Reshaping a minibinder against an Asgard group protein

The target is Sjogrens syndrome scleroderma autoantigen 1 from the Asgard group, possibly a single domain of it: MNKSNDSDASIKAGADLLLKGWKMLNKACPDCMEPLYEKEGKVVCVKCKKQYIMVDSAEDMPQKSQPQSTGLPKSVSSFDFSSLPSTLTDTAKIMMNKISDLNNRLKETSDPKEITELSSSIRSLVDSLRSLTS

The starting binder is an 81-residue minibinder: SLRMGLERLREAYRILIDMYKEVPEVDSRDLIRARRLIRRLERRPDEITVRDILEAWRLLYNAYIPTMRAIRERRARRRNQ

Predicted starting complex, target first:
């Protein structure tokens, strides 16, 4: 590929995700401006290869409402698994997937009791992930 | 699947239309071309190829990047006002 088609790898990867049923979001990766893709609560950037968590209050600009340290502005709602042993990396990824599943259920429910239960579960999982990655 | 890819292209097109409402000064020629191609694919869904999906997505992607950049700049200015 020449320089006029620098984005070709990203375009091909995105097309593959679309063919597999991933949705393009109206959110861009903060680091590389690539569109983010979502399926079943998982959010990925094809260029950075990072996984993100969908948060309810996140727009492009208010993403900073997450209680992240100011030293990590690059990844919105992401957890850095690179310092974890491999066994804990698998656990953290499972917890991320569960948070995504719970968020999807939270979006669809109108039952106040279920909303309370889902919110509590999400908070517990996020707290656990912070302890695991801190 | 090819039909799933077409459905996701239609959804992406609608997202881009909403984005252009916020920054209408951005060039929309690739978005218009993508609309025409997507409509052609919708008329003959049994003839869709992977290359068709890739071509339509390339047009949308090329429209997306400058549009998202413009939106981020506009929203940053609103926060600082």
């Amino acid at each position: 590929m020449n320089k006029s088609n620098d984005s070709d790898a990203s375009i091909k990867a995105g097309a593959d995700l679309l063919l597999k049923g991933w949705k393009m979001l109206n959110k861009a990766c903060p680091d590389c401006m690539e569109p983010l893709y979502e399926k079943e609560g998982k959010v990925v950037c094809v260029k950075c290869k990072k996984q993100y968590i969908m948060v309810d209050s996140a727009e492009d600009m208010p993403q900073k409402s997450q209680p992240q340290s100011t030293g990590l502005p690059k990844s919105v709602s992401s957890f850095d698994f690179s310092s974890l042993p491999s066994t804990l990396t698998d656990t953290a990824k499972i917890m991320m997937n569960k948070i995504s599943d719970l968020n999807n259920r939270l979006k669809e429910t109108s039952d106040p009791k279920e909303i309370t239960e889902l919110s509590s579960s999400i908070r517990s999982l996020v707290d656990s992930l912070r302890s695991l990655t801190s | 699947s090819l039909r799933m890819g077409l459905e996701r292209l239609r959804e992406a097109y609608r997202i881009l239309i909403d984005m252009y409402k916020e920054v209408p000064e951005v060039d929309s020629r690739d978005l218009i071309r993508a609309r025409r191609l997507i409509r052609r694919l919708e008329r003959r869904p049994d003839e869709i190829t992977v290359r068709d999906i890739l071509e339509a997505w390339r047009l949308l992607y090329n429209a997306y990047i400058p549009t998202m950049r413009a939106i981020r700049e506009r929203r940053a200015r609103r926060r600082n006002q």

The site includes a target helix carrying D8, I11, A15, L18 and L19, the loop from G21 to A28, a loop segment from M33 to P35, and Y37 on a strand. The binder meets it mainly with helices 1 and 3. All structures and outcomes here are computed, and none is measured. Each step makes substitutions in the reference, the best design so far, and is judged against it.

The first step, A12W/Y61L/M68T/R79I, seems strongly unfavorable to predicted binding. In the reference, binder A12 rests on target M24, binder Y61 hydrogen bonds to target E34 and packs on I11 and P35, and binder M68 lies along target K27, A28 and M33. The variant has no reliable pose, so we cannot tell which change does the damage.

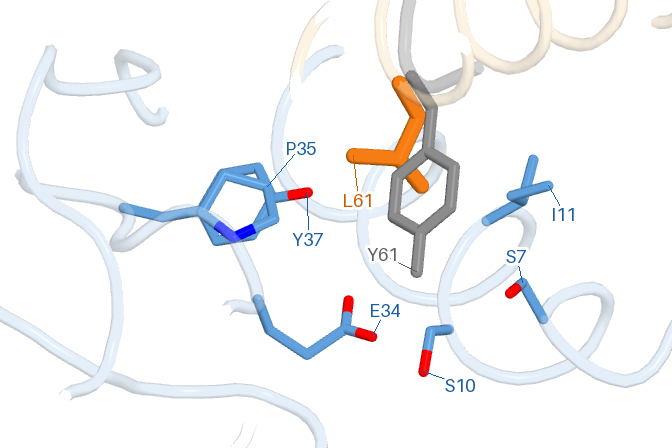
Y61L, with the variant laid onto the earlier pose near target I11, E34 and P35; in close-ups the old side chain is gray, the new one orange and the target blue. In every panel, a dashed line is a polar contact in that particular model; a bond that most other predictions lack is treated as absent in the text.

For L9H/Y64V, the computed verdict is a badly impaired binder. Again the complex cannot be placed with confidence. Binder L9 only grazes target L18, but binder Y64 covers target M24 and P35 and hydrogen bonds to the backbone of K27. Valine has neither that reach nor a polar tip, which is a plausible cause.

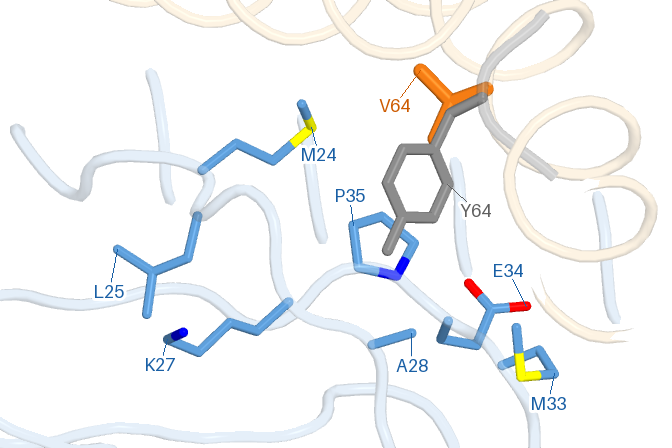
Y64V, with target M24, K27 and P35.

The interaction made by Y64F/R79P is predicted to lose much of its strength. No dependable pose emerges. Phenylalanine keeps the ring at binder position 64 but drops the hydroxyl, suggesting that the bond to the target backbone matters. Binder R79 makes no lasting contact, although a proline there could disturb the end of helix 3.

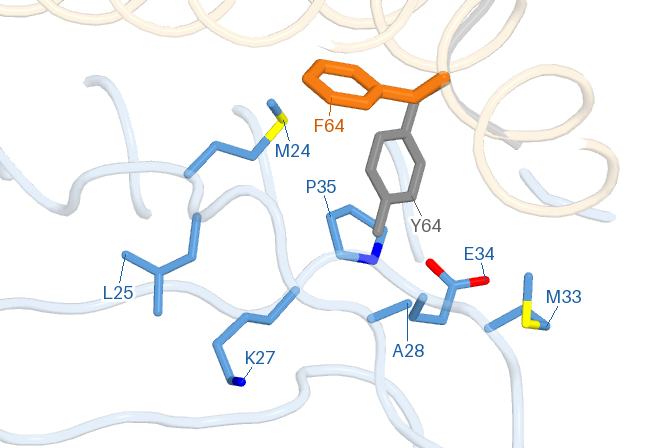
Y64F, with the variant laid onto the earlier pose beside target M24, K27 and P35.

Y64F/R69K also appears very unfavorable in the model. The binder docks differently, with F64 on target I11 and A15, and binder K69 on target L19, whereas the arginine had brushed target M33. Y64F has now fared poorly with different partners, which strengthens the suspicion that the hydroxyl helps fix the binder's position.

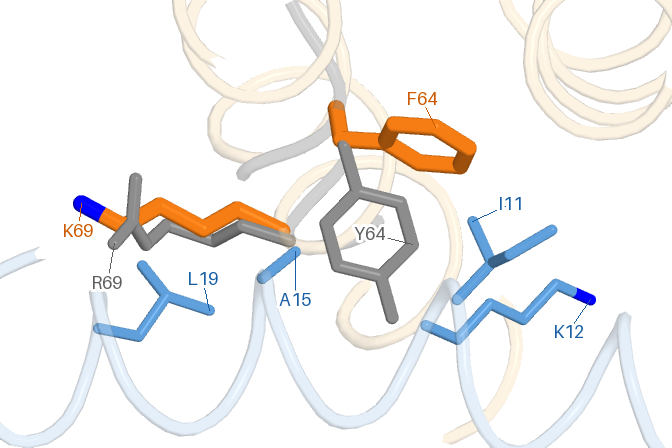
Y64F/R69K, with the old binder laid onto the new pose near target I11, A15 and L19.

E11D/R79D gives a binder predicted to be equivalent. Binder residue 11 only skims target K23 as either acid, and binder residue 79 stays clear of the target despite its charge reversal. Binder R8 comes close to the like charge of target K23, at no evident net cost. The reference stays as it is.

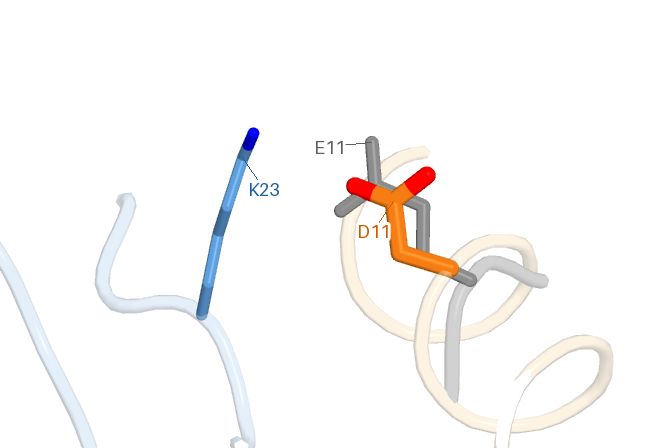
E11D, with target K23.

With G5I/M68S, the modelled interaction weakens. Binder I5 now packs on target L18 and L19, but binder S1 loses its backbone hydrogen bond to L19, and binder M4 and R8 come off target G21. On helix 3, serine barely reaches target A28 and M33, which methionine covered. These losses probably outweigh the added packing and new backbone hydrogen bonds from binder R8 and Y64.

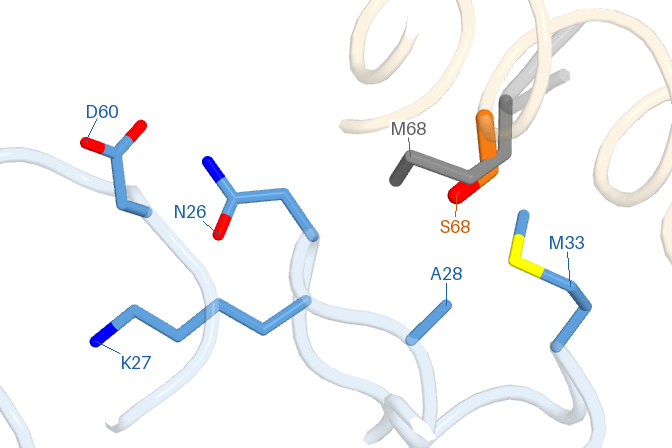
M68S, with target K27, A28 and M33.

I15V/R79A seems inconsequential for predicted binding. The shorter valine on binder helix 1 keeps target M24 and N26 but gives up L25, and binder Y64 slips off M24. That much trimming is apparently tolerated, and binder position 79 again makes no steady contact. Neither substitution is kept.

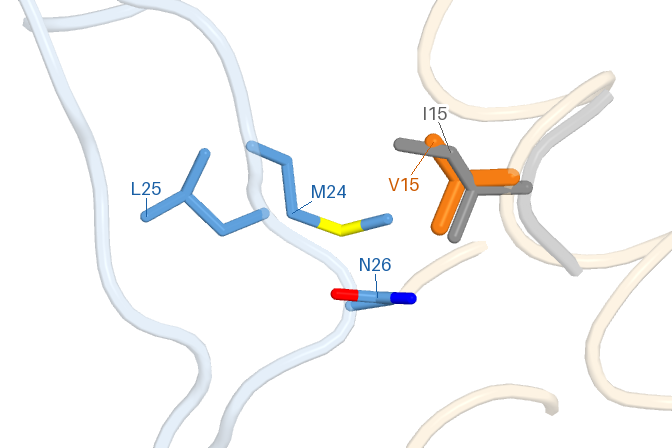
I15V, with target M24, L25 and N26.

The computed verdict on W57F/Y61F is an improved binder. Both substitutions are on helix 3. Binder F57 gives up tryptophan's hydrogen bond to the backbone of target I11 and its contact with P35, but keeps I11, A15, L18, M24 and Y37 and adds G14. Binder F61 loses the hydrogen bond to target E34 while retaining its packing. Binder L9 also settles on target L18, and binder I65 on target E34.

My reading is that this largely nonpolar surface values a close fit more than those hydrogen bonds, though the credit belongs to the pair. The variant becomes the reference, in which binder Y64 bonds to the backbone of both target K27 and A28.

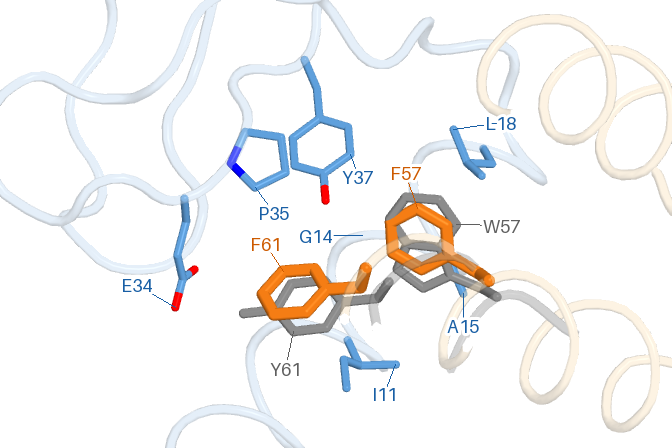
W57F/Y61F, with target I11, G14, A15, L18, E34, P35 and Y37.

Y64M/R72I is expected to lose a great deal of strength against this reference. The pose changes: binder M64 lands on target A15, L18 and L19, and binder residue 72 leaves target M33 for I11 and P35. Methionine can pack, but its side chain cannot donate a hydrogen bond, so it may be unable to hold the target loop.

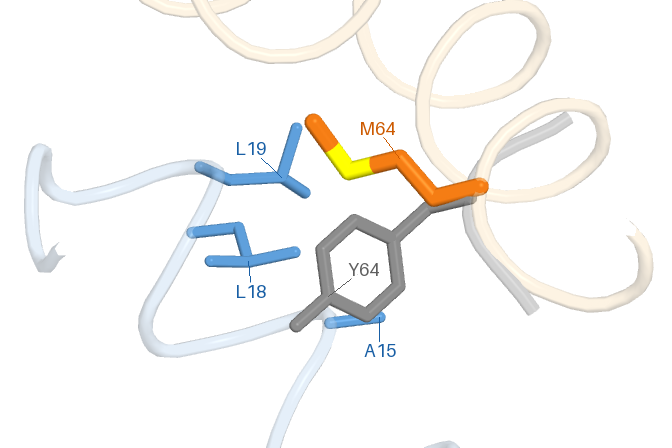
Y64M, with the old binder laid onto the new pose near target A15, L18 and L19.

A12T/L54W/R58L/Y64V looks highly unfavorable to predicted binding. It has no trustworthy pose, so only the old contacts can guide us. It removes the salt bridge from binder R58 to target D8, puts a bulky ring where binder L54 fits against target I11 and K12, enlarges binder A12 beside target M24, and again removes Y64. Any of these could contribute.

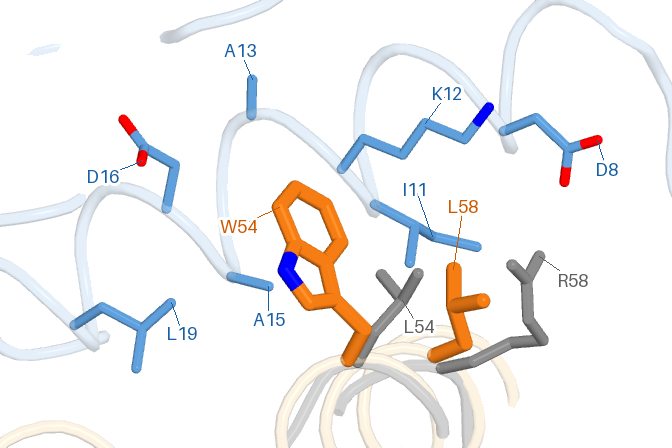
L54W/R58L, with the variant laid onto the earlier pose near target D8, I11 and K12.

R8G/Y64F comes out as a severely impaired binder in the prediction. Here binder F64 stays on target M24, A28 and P35, but without the backbone hydrogen bonds. Glycine at binder position 8 loses the arginine's packing on target G21 to K23 and its bond to the G21 backbone. Both helices thus lose polar holds on the loop, and new packing by binder L16 and M19 apparently cannot compensate.

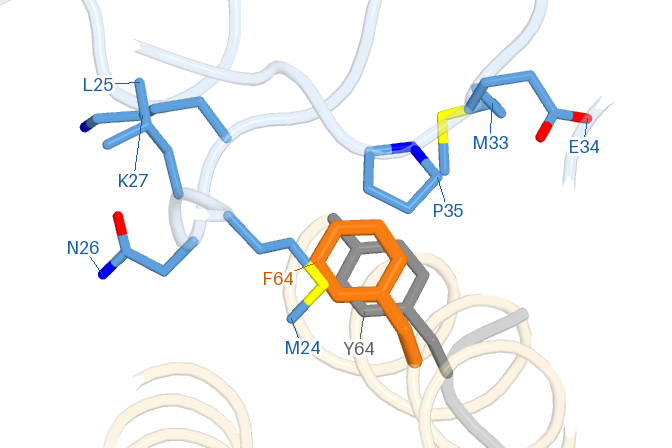
Y64F, with target M24, N26, K27 and P35.

The modelled interaction of L9F/L54A is far weaker than the reference's. Binder F9, though larger than leucine, hardly touches target L18, and binder A54 no longer reaches target I11 and K12. Both changes reduce packing on the target helix, which probably explains the drop, but their shares cannot be separated.

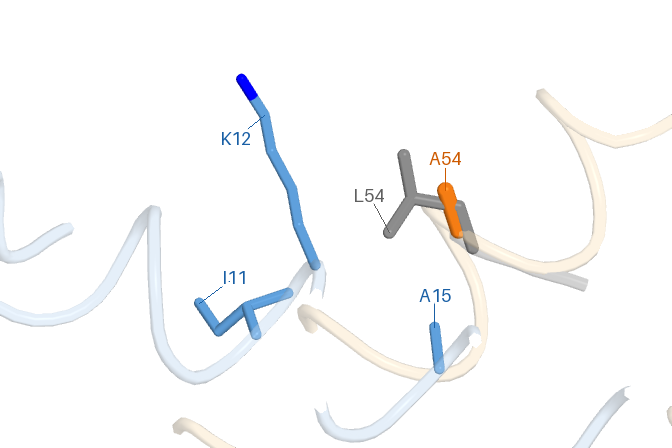
L54A, with target I11, K12 and A15.

F57Y/F61M seems unfavorable to predicted binding. Binder Y57 gains a hydrogen bond to target Y37 but loses M24, while binder M61 keeps target I11 and P35 and lets go of S10 and E34. Binder Y64 also loses target M24 and its bond to the K27 backbone. As before, a hydrogen bond from position 57 appears less useful than well-seated rings.

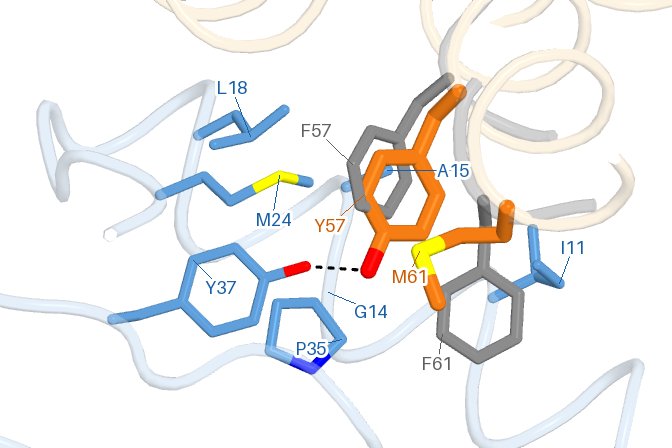
F57Y/F61M, with target I11, L18, M24, P35 and Y37.

For S1V/D30M/F57T/F61K, the predicted verdict is a much poorer binder. Binder T57 reaches only target I11 and A15. Binder K61 forms a salt bridge with target E34 and a hydrogen bond to S10, but leaves P35. Binder V1 packs on target L19 without the earlier backbone bond, and binder residue 30 remains outside the interface. The new polar contacts seem a poor exchange for the aromatic packing.

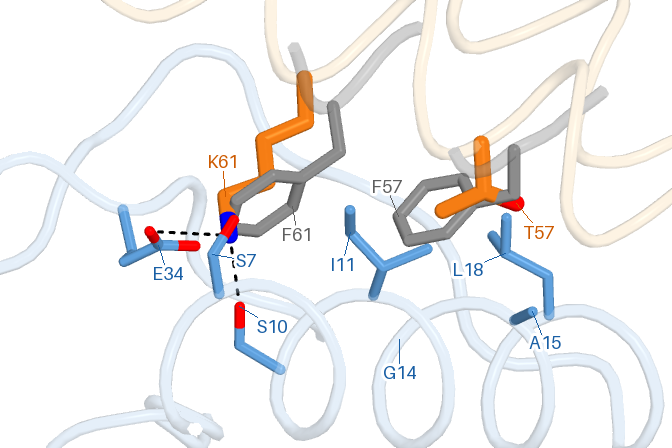
F57T/F61K, with target S10, I11, A15, L18 and E34.

Y64L/M68F loses heavily in predicted strength. The pose shifts, and both residues leave the loops around target A28: binder L64 meets target L102 and L118, and binder F68 meets target E114 and L118. This fits the idea that a purely nonpolar residue 64 anchors poorly, although F68 may contribute.

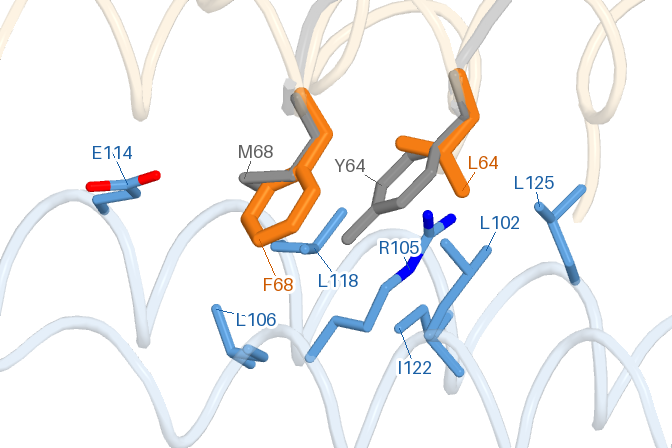
Y64L/M68F, with the old binder laid onto the new pose near target L102, E114 and L118.

A12L/D30A/V50L/I65R appears strongly unfavorable in the model. Binder L12 still sits on target M24, L50 still grazes target L19, and A30 makes no steady contact. Binder R65 barely meets target E34, despite the opposite charge, where isoleucine packed. Binder L54 also comes away from target I11 and K12, and binder I15 from target L25. The contacts do not single out a cause.

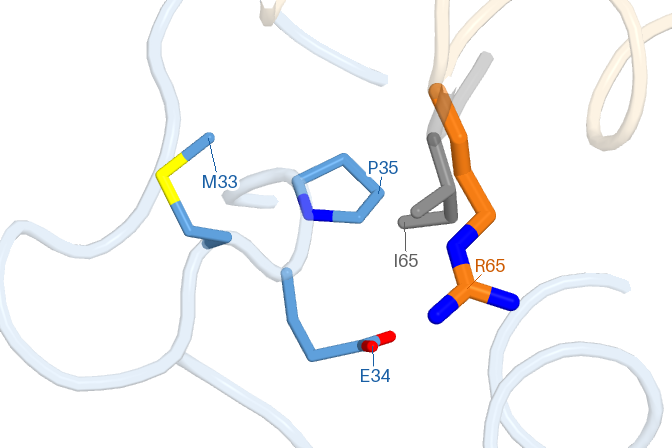
I65R, with target M33, E34 and P35.

F61W/N62H is computed to be an equivalent binder. Binder W61 keeps the phenylalanine's contacts and extends to target S7, while binder H62 packs on target I11, which asparagine only brushed. Position 61 apparently has room for a larger ring, but the extra contact brings no clear gain and the reference is unchanged.

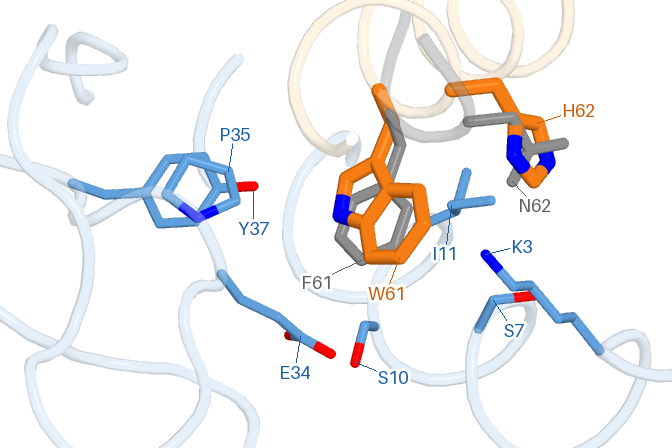
F61W/N62H, with target S7, S10, I11, E34 and P35.

The interaction made by L2N/R8N/I15M/Y64W is predicted to gain strength over the reference. Binder W64 keeps target M24, A28 and P35 and also packs on N26, K27 and E34. It hydrogen bonds to the backbone of target L25 in place of K27 and A28. Unlike the other replacements tried there, tryptophan shares tyrosine's combination of a ring and a donor, which may be why it fits.

On helix 1, binder N8 bonds to the backbone of target L18 and W22, binder M15 retains the isoleucine's contacts, and binder N2 remains marginal. Binder E11 gains a salt bridge to target K23, perhaps helped by removal of the nearby arginine, and binder M19 and V50 pack on target N26 and L19, respectively. No one substitution can claim the gain, and all four are carried forward.

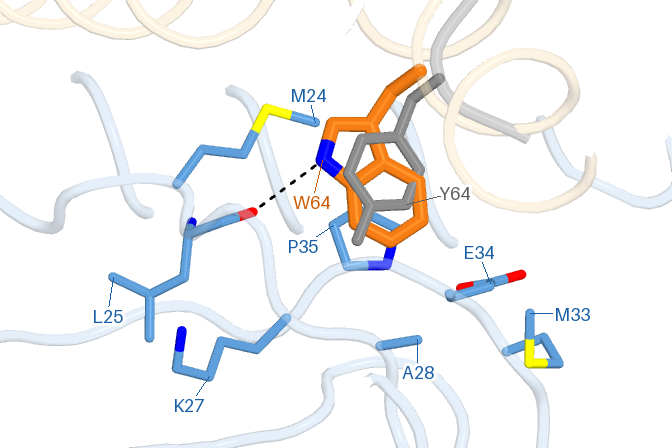
Y64W, with target M24, L25, K27, A28, E34 and P35.

That variant, L2N/R8N/I15M/W57F/Y61F/Y64W relative to the start, is the best design of the run, with a confidently modelled interface and better predicted binding than the starting binder: SNRMGLENLREAYRMLIDMYKEVPEVDSRDLIRARRLIRRLERRPDEITVRDILEAFRLLFNAWIPTMRAIRERRARRRNQ

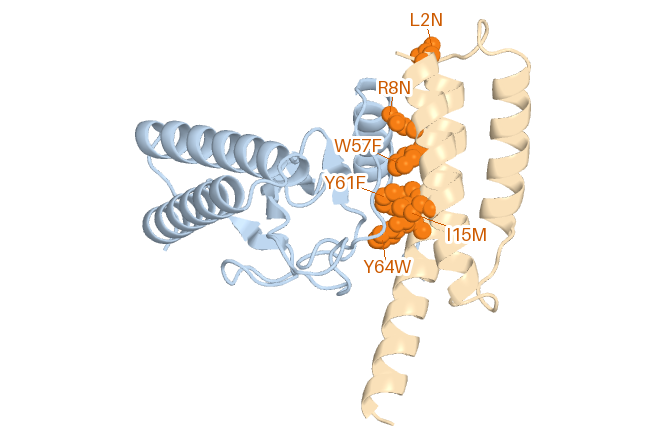
The whole final complex, with the target pale blue, the binder pale orange and the side chains that differ from the start as orange spheres.

For this target, the predictions favor a row of aromatic side chains on binder helix 3. Phenylalanine suits position 57, against target I11, G14, A15, L18 and M24. Position 61 takes phenylalanine or tryptophan over target I11 and P35. Position 64 appears to need a ring that can also hydrogen bond to the target loop's backbone, as tyrosine and tryptophan do. Around these, the best design keeps binder L54 on target I11 and K12, binder R58 paired with target D8, and binder I65 and M68 against the loops.

On helix 1, the predictions favor a side chain at position 8 that can bond to the target backbone, a small residue at 12 and a hydrophobic one at 15 beside target M24. They argue against purely nonpolar residues at 64, trading the rings at 57 and 61 for polar contacts, and shortening 54 or 68. Each of these preferences is inferred from substitutions made in combination.